The target is HisH, a subunit of bacterial imidazole glycerol phosphate synthase.

Target sequence: MIAIVDYGMGNLRSVANAFEGLGANAVLTRDKDAIERADAIVLPGVGAFGKCIENLRKLDLFDLIKDLLNRDKLYLGICLGMQILFDSSEEAPGVAGMGFIGGRVPRFAGGVKIPHMGWNTVDIVKPHPIFEGVENGSYFYFVHSFYCEPEEDGVTATRTTYGTEFASSVQKGNVFACQFHPEKSQKIGLKLLSNFIRLSTRASDSKNAPTA

Starting minibinder sequence: MKIYDVIAAMMELFEELLSDGNEEADEAFDEHVDLIEALQRDPAHREEHERKLRRFARRFLASL

Structure prediction before any mutation:
């Protein structure tokens, strides 16, 4: 079972519909026990960084998710779900992220139109099973005014250029997160979500860990 | 008003509404994304796609 964390912000239904359309056992939930026992968790959402953190804390989910990240739970972060992994964001000064990945989330500088909105390419710089059938240079849908800037080496999975080069996705252990929206990226986005579903199925089989 | 300015203003509005969990904004945001894709994929009919985006923006703003 995949738990899609329902912390009261938008775009959750769009993500849930994408997983449902792929035949996944995915449930929108804010129940702590369900989230903790899930084979994988998905943290989606569009909106303000500070509101996301506030909602997660009000629902008593912030510390649970941080603990699950530190226990290497299979995780997919989408947009806000990527940004909150970092230490802080310029969107909400004084509001701490989860600090799972060292770094910050600055705003795009002048010289480009803000927000970064529309289709753009990803340059895969770190192989991951989530990219099976996803060619380097594939287009995904982006919609954001702030971008992730890791200070931690080796976590960038893809890079994208929009005025500056930035980490469009990150990977650390079983934690994967992307700035782009696979649920809005047509066939290539659905391929990525399908790969994540397959990873979650293997996680549910962990009692019978495969041997080569 | 240039089409990019319309799109950017709509995105600022969507970020506010989606932060508040507005369900009607979810459906509208998906439609907004689809209209932008149509504009980007079909430059030969750019003016038609821009008219659709402007009409969408006016209808959504009126519904608020």
């Amino acid at each position: 079972m995949i738990a899609i964390v329902d912390y009261g912000m938008g775009n959750l239904r769009s993500v849930a519909n994408a997983f449902e359309g792929l035949g996944a056992n995915a449930v929108l939930t804010r129940d702590k026990d369900a989230i903790e026992r899930a084979d994988a968790i998905v943290l989606p959402g569009v909106g303000a960084f500070g509101k996301c953190i506030e909602n997660l804390r009000k629902l008593d989910l912030f510390d649970l998710i941080k603990d699950l990240l530190n226990r290497d739970k299979l995780y997919l972060g989408i947009c806000l779900g990527m940004q909150i992994l970092f230490d802080s964001s310029e969107e909400a000064p004084g509001v701490a992220g989860m600090g799972f990945i060292g770094g910050r989330v600055p705003r795009f500088a002048g010289g480009v139109k803000i927000p970064h909105m529309g289709w753009n390419t990803v340059d895969i710089v770190k192989p991951h099973p989530i990219f099976e059938g996803v060619e380097n240079g594939s287009y995904f849908y982006f919609v954001h005014s702030f971008y992730c800037e890791p200070e931690e080496d080796g976590v960038t999975a893809t890079r994208t250029t929009y005025g500056t080069e930035f980490a469009s996705s990150v990977q650390k252990g079983n934690v994967f997160a992307c700035q782009f929206h696979p649920e809005k990226s047509q066939k290539i986005g659905l391929k990525l979500l399908s790969n994540f579903i397959r990873l979650s199925t293997r996680a549910s089989d962990s009692k019978n860990a495969p041997t080569a | 008003m240039k089409i990019y300015d319309v799109i950017a203003a709509m995105m600022e509005l969507f970020e506010e509404l989606l932060s508040d969990g507005n369900e009607e904004a979810d459906e509208a945001f998906d439609e907004h994304v689809d209209l932008i894709e149509a504009l980007q994929r079909d430059p030969a009919h750019r003016e038609e796609h821009e008219r659709k985006l402007r009409r969408f923006a006016r209808r959504f703003l009126a519904s608020l």

All structures and outcomes here were predicted by a model, and none was verified by experiment.

The first trial changed Leu18 to Phe in the binder's first helix and Glu23 to Gly in its second, and the pair was predicted to be harmless. Phe18 kept leucine's backbone hydrogen bond to target Gly10 and its packing against Gly10 and Val46, and also reached Asn11. Position 23 made no lasting contact either way, while binder Asp26 traded target Gly10 and Asn11 for Arg13 and Ser14. The starting sequence remained the working design.

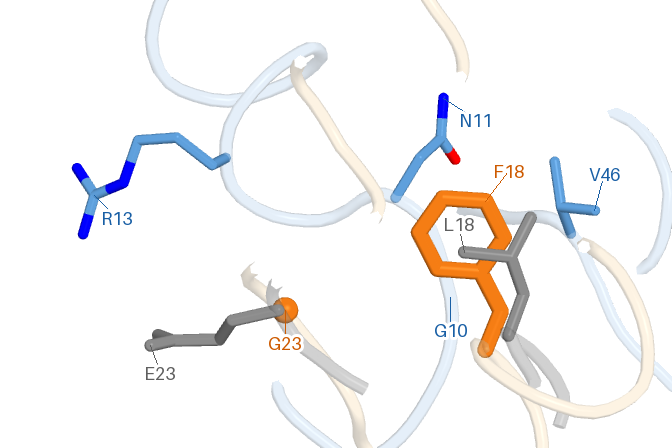
Leu18 to Phe and Glu23 to Gly, with old side chains gray, new ones orange, and target Gly10, Asn11, Arg13 and Val46 blue. Each close-up shows one of several predicted models, with close polar atoms joined by dashes; some don't hold up in repeat predictions, and the text doesn't count them.

Trial two changed Asp20 to Asn and Phe29 to Tyr, and the predicted effect was neutral. Either residue at position 20 only grazed target Gly8 and Lys51. On the second helix, Tyr29 still lay against target Val46 and Lys184 and added Asn11, suggesting that either aromatic ring fits there. Neither replacement was kept.

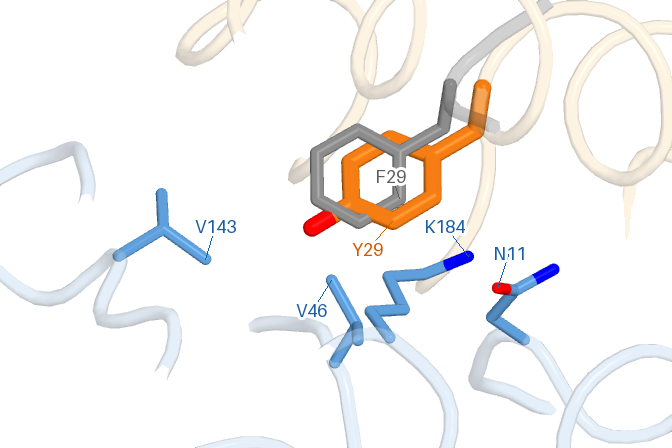
Phe29 to Tyr, with target Asn11, Val46, Val143 and Lys184.

Ser19 to Lys and Asp20 to Arg, in trial three, were predicted to be harmful. Ser19, near the end of the first helix, had hydrogen-bonded to the backbone of target Ala48 and rested against Lys51. The variant could not be placed reliably, but long, positive side chains may be unwelcome beside that lysine.

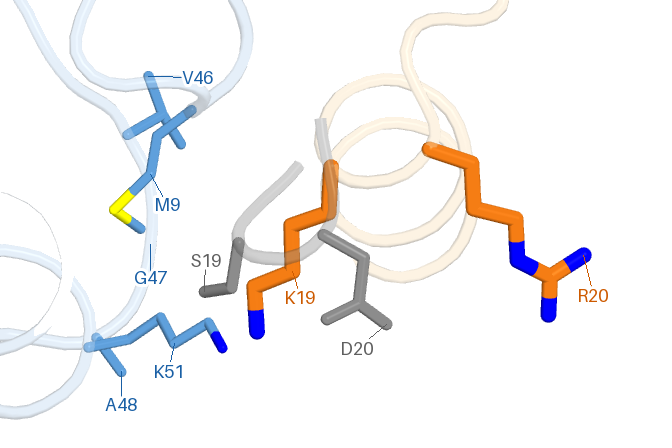
Ser19 to Lys and Asp20 to Arg, with target Met9, Ala48 and Lys51.

Trial four paired Ala8 to Ile with Gln40 to Tyr and was predicted to be harmless, though the variant's position on the target was uncertain. Both original residues had only brushed the region around target Met117, so perhaps there was little to lose. The working design stayed unchanged.

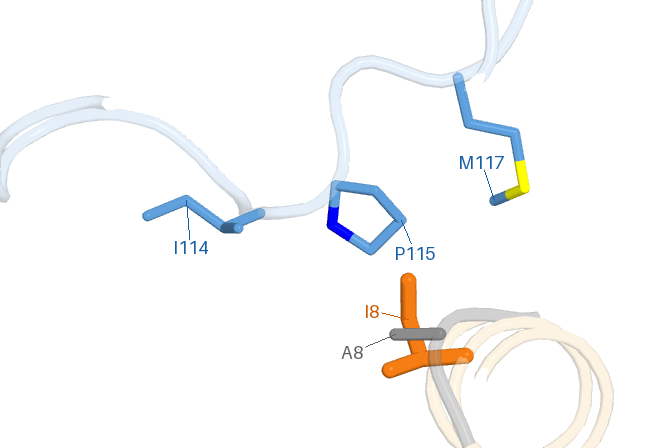
Ala8 to Ile, with target Ile114, Pro115 and Met117.

With Leu18 to His and Glu37 to Leu, the fifth variant was expected to be a weaker binder. It put a polar ring where leucine had met target Val46, and removed the carboxylate that had hydrogen-bonded to target Gln186 beside Trp119. Either could have mattered, and no dependable model of the complex emerged.

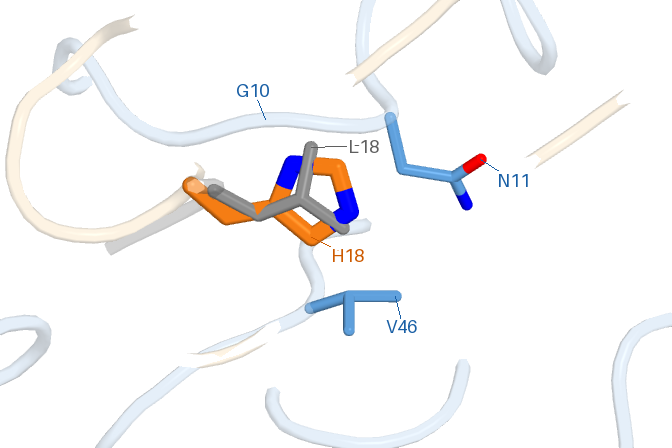
Leu18 to His, overlaid on the earlier design's pose, with target Gly10, Asn11 and Val46.

In trial six, Ala8 to Trp and Met11 to Val had a neutral predicted effect and were set aside. Met11, midway along the first helix, had touched target Pro115, Met117 and Val143, whereas valine reached only Met117. One turn away, Trp8 spread over target Lys113, Pro115 and Met117, possibly making up for the smaller neighbour.

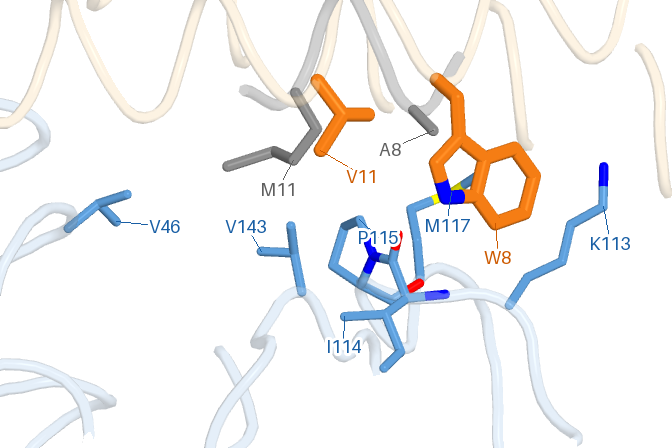
Ala8 to Trp and Met11 to Val, with target Lys113, Pro115, Met117 and Val143.

Trial seven changed Ser19 to Leu and Glu23 to Trp, and the predicted effect was negative. Leucine has no hydroxyl to offer the backbone of target Ala48, while binder Glu23 had no stable contact to lose. That points tentatively to position 19, although the variant's binding arrangement was unresolved.

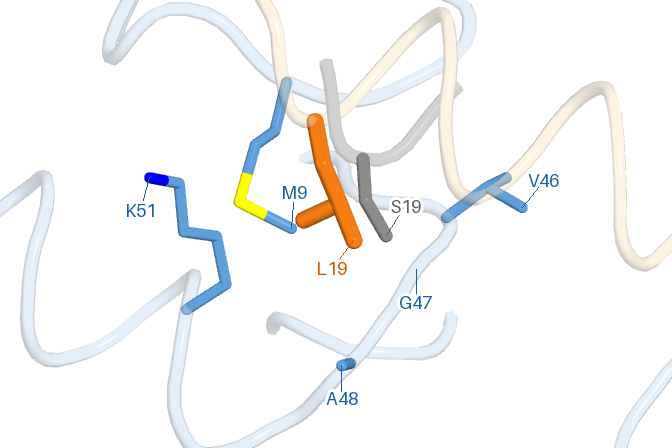
Ser19 to Leu, with target Met9, Ala48 and Lys51.

Phe29 to Asp and Asp30 to Pro, in trial eight, were predicted to be harmful. They removed a ring that had packed against target Val46 and Lys184, along with a salt bridge to that lysine. Proline may also have disturbed the second helix, but without a trustworthy complex these explanations remained inferences.

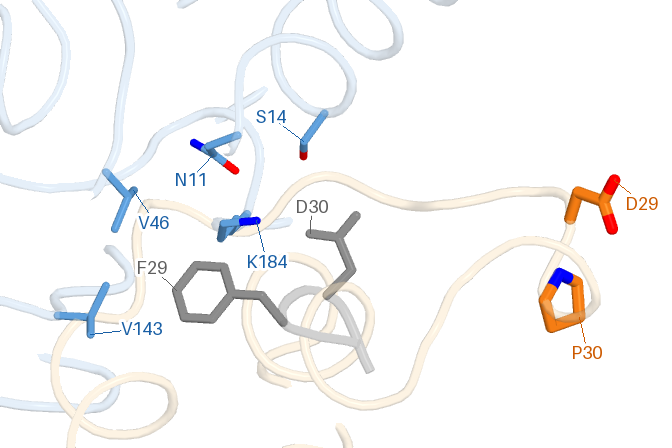
Phe29 to Asp and Asp30 to Pro, overlaid on the earlier design's pose, with target Asn11, Val46 and Lys184.

Trial nine, Ser19 to Thr with Glu23 to Ala, gave what was expected to be a weaker binder, with no reliable placement. Threonine retains a hydroxyl, but its extra methyl group may crowd the site by target Ala48 and Lys51. Lysine, leucine and threonine had all fared worse than serine here, though each came with a second replacement.

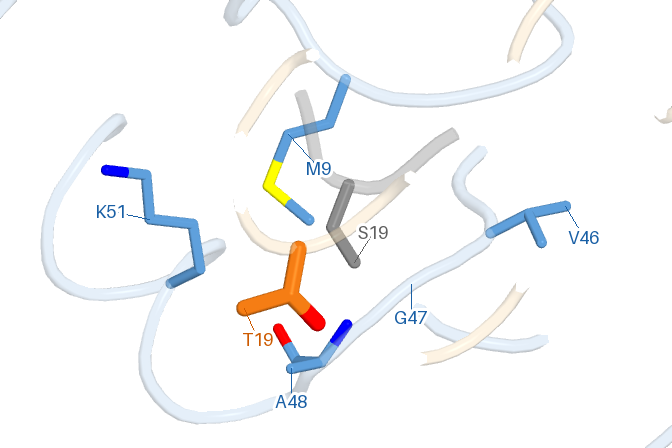
Ser19 to Thr, with target Gly47, Ala48 and Lys51.

Trial ten changed Glu15 to Lys and Glu37 to Asp, and the predicted effect was positive. On the first helix, Glu15 had held a negative charge close to target Glu91. Lysine formed a salt bridge there instead and lay against target Gly47 and Ala48. The shorter Asp37 gave up target Gln186 and hydrogen-bonded to Trp119. Turning repulsion into attraction is a plausible explanation, but the replacements were not tested separately. Both entered the working design.

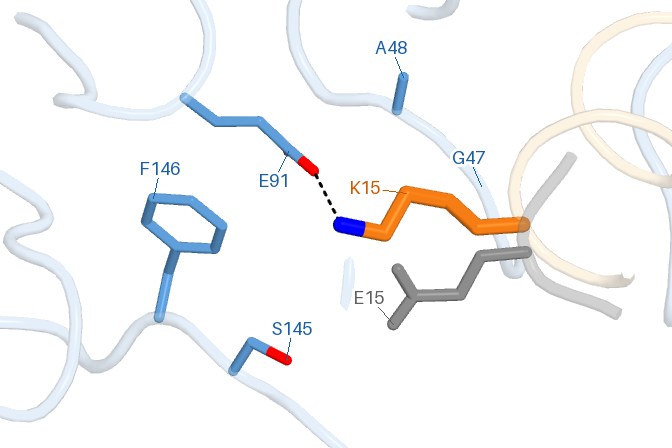
Glu15 to Lys, with target Gly47, Ala48 and Glu91.

With Tyr4 to Trp and Ile36 to Val, the eleventh variant was expected to be a much stronger binder. Near the binder's amino terminus, Tyr4 had touched target Lys113 and Ile114 and hydrogen-bonded to the Pro115 backbone. Tryptophan kept Lys113 and exchanged the others for Met117. Val36 touched that same methionine, as isoleucine had, and binder Val33 now joined it. Fuller nonpolar enclosure of target Met117 may explain the gain, and both replacements were carried forward.

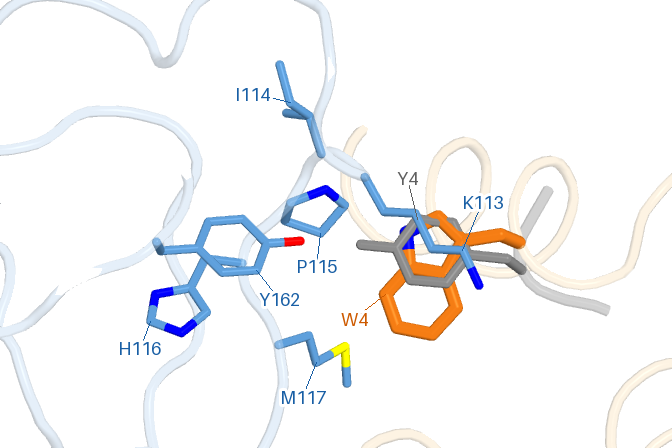
Tyr4 to Trp, with target Lys113, Ile114, Pro115 and Met117.

Ala8 to Val and Met11 to Val, in trial twelve, were predicted to be very harmful. Val8 settled against target Pro115, but position 11 lost target Val143, and binder Val33 lost target Met117. Valine at 11 had been tolerated alongside Trp8 in an earlier background, so perhaps the smaller Val8 could not compensate in the same way.

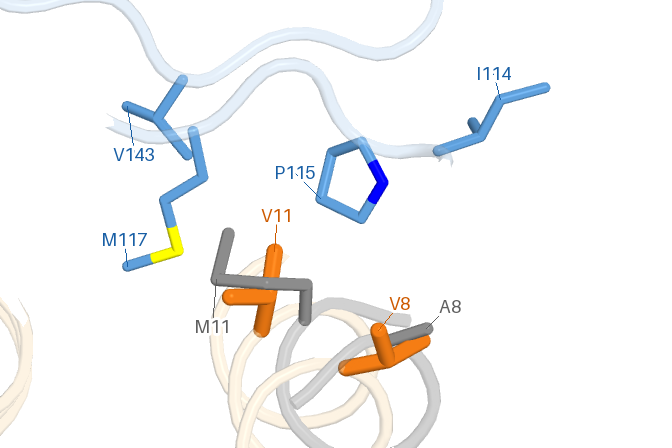
Ala8 to Val and Met11 to Val, with target Pro115, Met117 and Val143.

Trial thirteen changed Trp4 to Gly and Asp26 to Thr, and the predicted effect was strongly negative. Glycine, lacking a side chain, gave up the packing against target Lys113 and Met117. Thr26 preserved the hydrogen bond to the backbone of target Asn11 but lost Gly10, while binder Asp30 gained a bond to target Ser14. The missing ring seems the likelier cause, though it was not isolated.

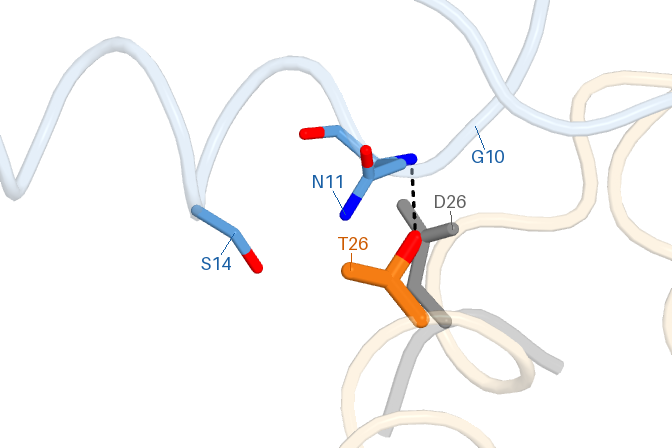
Asp26 to Thr, with target Gly10, Asn11 and Ser14.

In trial fourteen, Met11 to Phe and Asp20 to Asn were predicted to be helpful. Phe11 retained target Pro115 and Val143 and reached His144 in place of Met117. Binder Phe29 and Asp30 both picked up target Asn11, while binder Lys15 lost target Ala48. Asn20 stayed peripheral and had earlier been part of a neutral pair, so the broad, rigid ring probably mattered more. Both joined the working design.

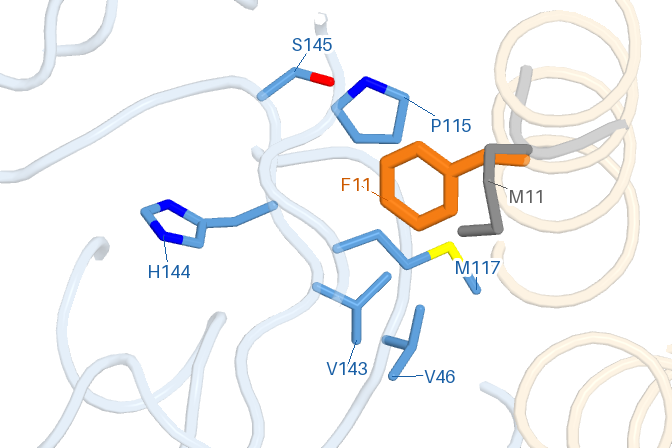
Met11 to Phe, with target Pro115, Val143 and His144.

Trial fifteen, Leu18 to Ala with Arg41 to Glu, was expected to yield a weaker binder. Alanine preserved the backbone hydrogen bond with target Gly10 but no longer packed against Gly10 or Val46. On the second helix, Glu41 scarcely reached target Trp119, where arginine had rested, and binder Phe29 and Asp30 lost target Asn11. Reduced packing at either site could account for the result, and neither replacement was kept.

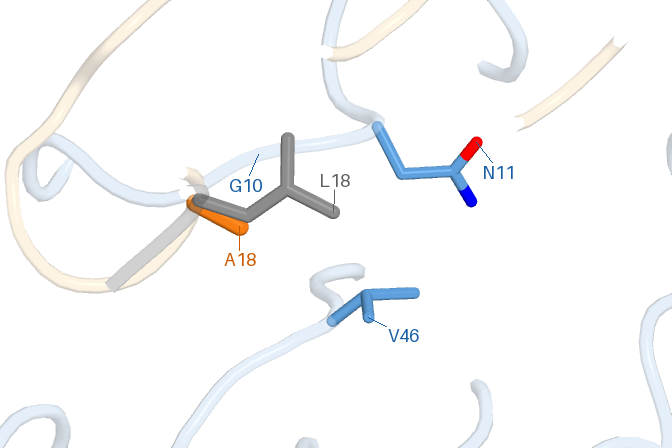
Leu18 to Ala, with target Gly10, Asn11 and Val46.

The best design overall was that of trial fourteen, carrying Trp4, Phe11, Lys15, Asn20, Val36 and Asp37. Its interface was modelled with confidence, and it was expected to be a much stronger binder than the start.

Final sequence: MKIWDVIAAMFELFKELLSNGNEEADEAFDEHVDLVDALQRDPAHREEHERKLRRFARRFLASL

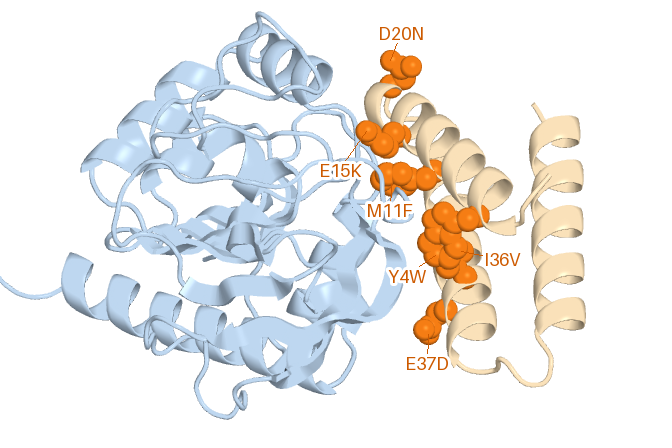
The whole final complex, with the target pale blue, the binder pale orange, and side chains that differ from the start as orange spheres.

What, then, does HisH want from a binder? On the first helix, the predictions favored large aromatic residues at 4 and 11, covering target Lys113, Pro115, Met117, Val143 and His144. They also favored a positive charge at 15 facing target Glu91, a bulky nonpolar residue at 18 against target Gly10 and Val46, and a small serine at 19 by target Ala48.

On the second helix, they favored an aromatic ring at 29 against target Val46, aspartates at 26 and 30 for target Asn11 and Lys184, and valines at 33 and 36 around target Met117. Binder Asp37 and Arg41 engaged target Trp119, while positions 20 and 23 offered little contact.

Because replacements came in pairs, each single-position preference is an inference. With that caution, the predictions argued against a negative charge at 15, enlarging Ser19, putting aspartate and proline at 29 and 30, and shrinking 4, 11 or 18 without restoring the lost packing.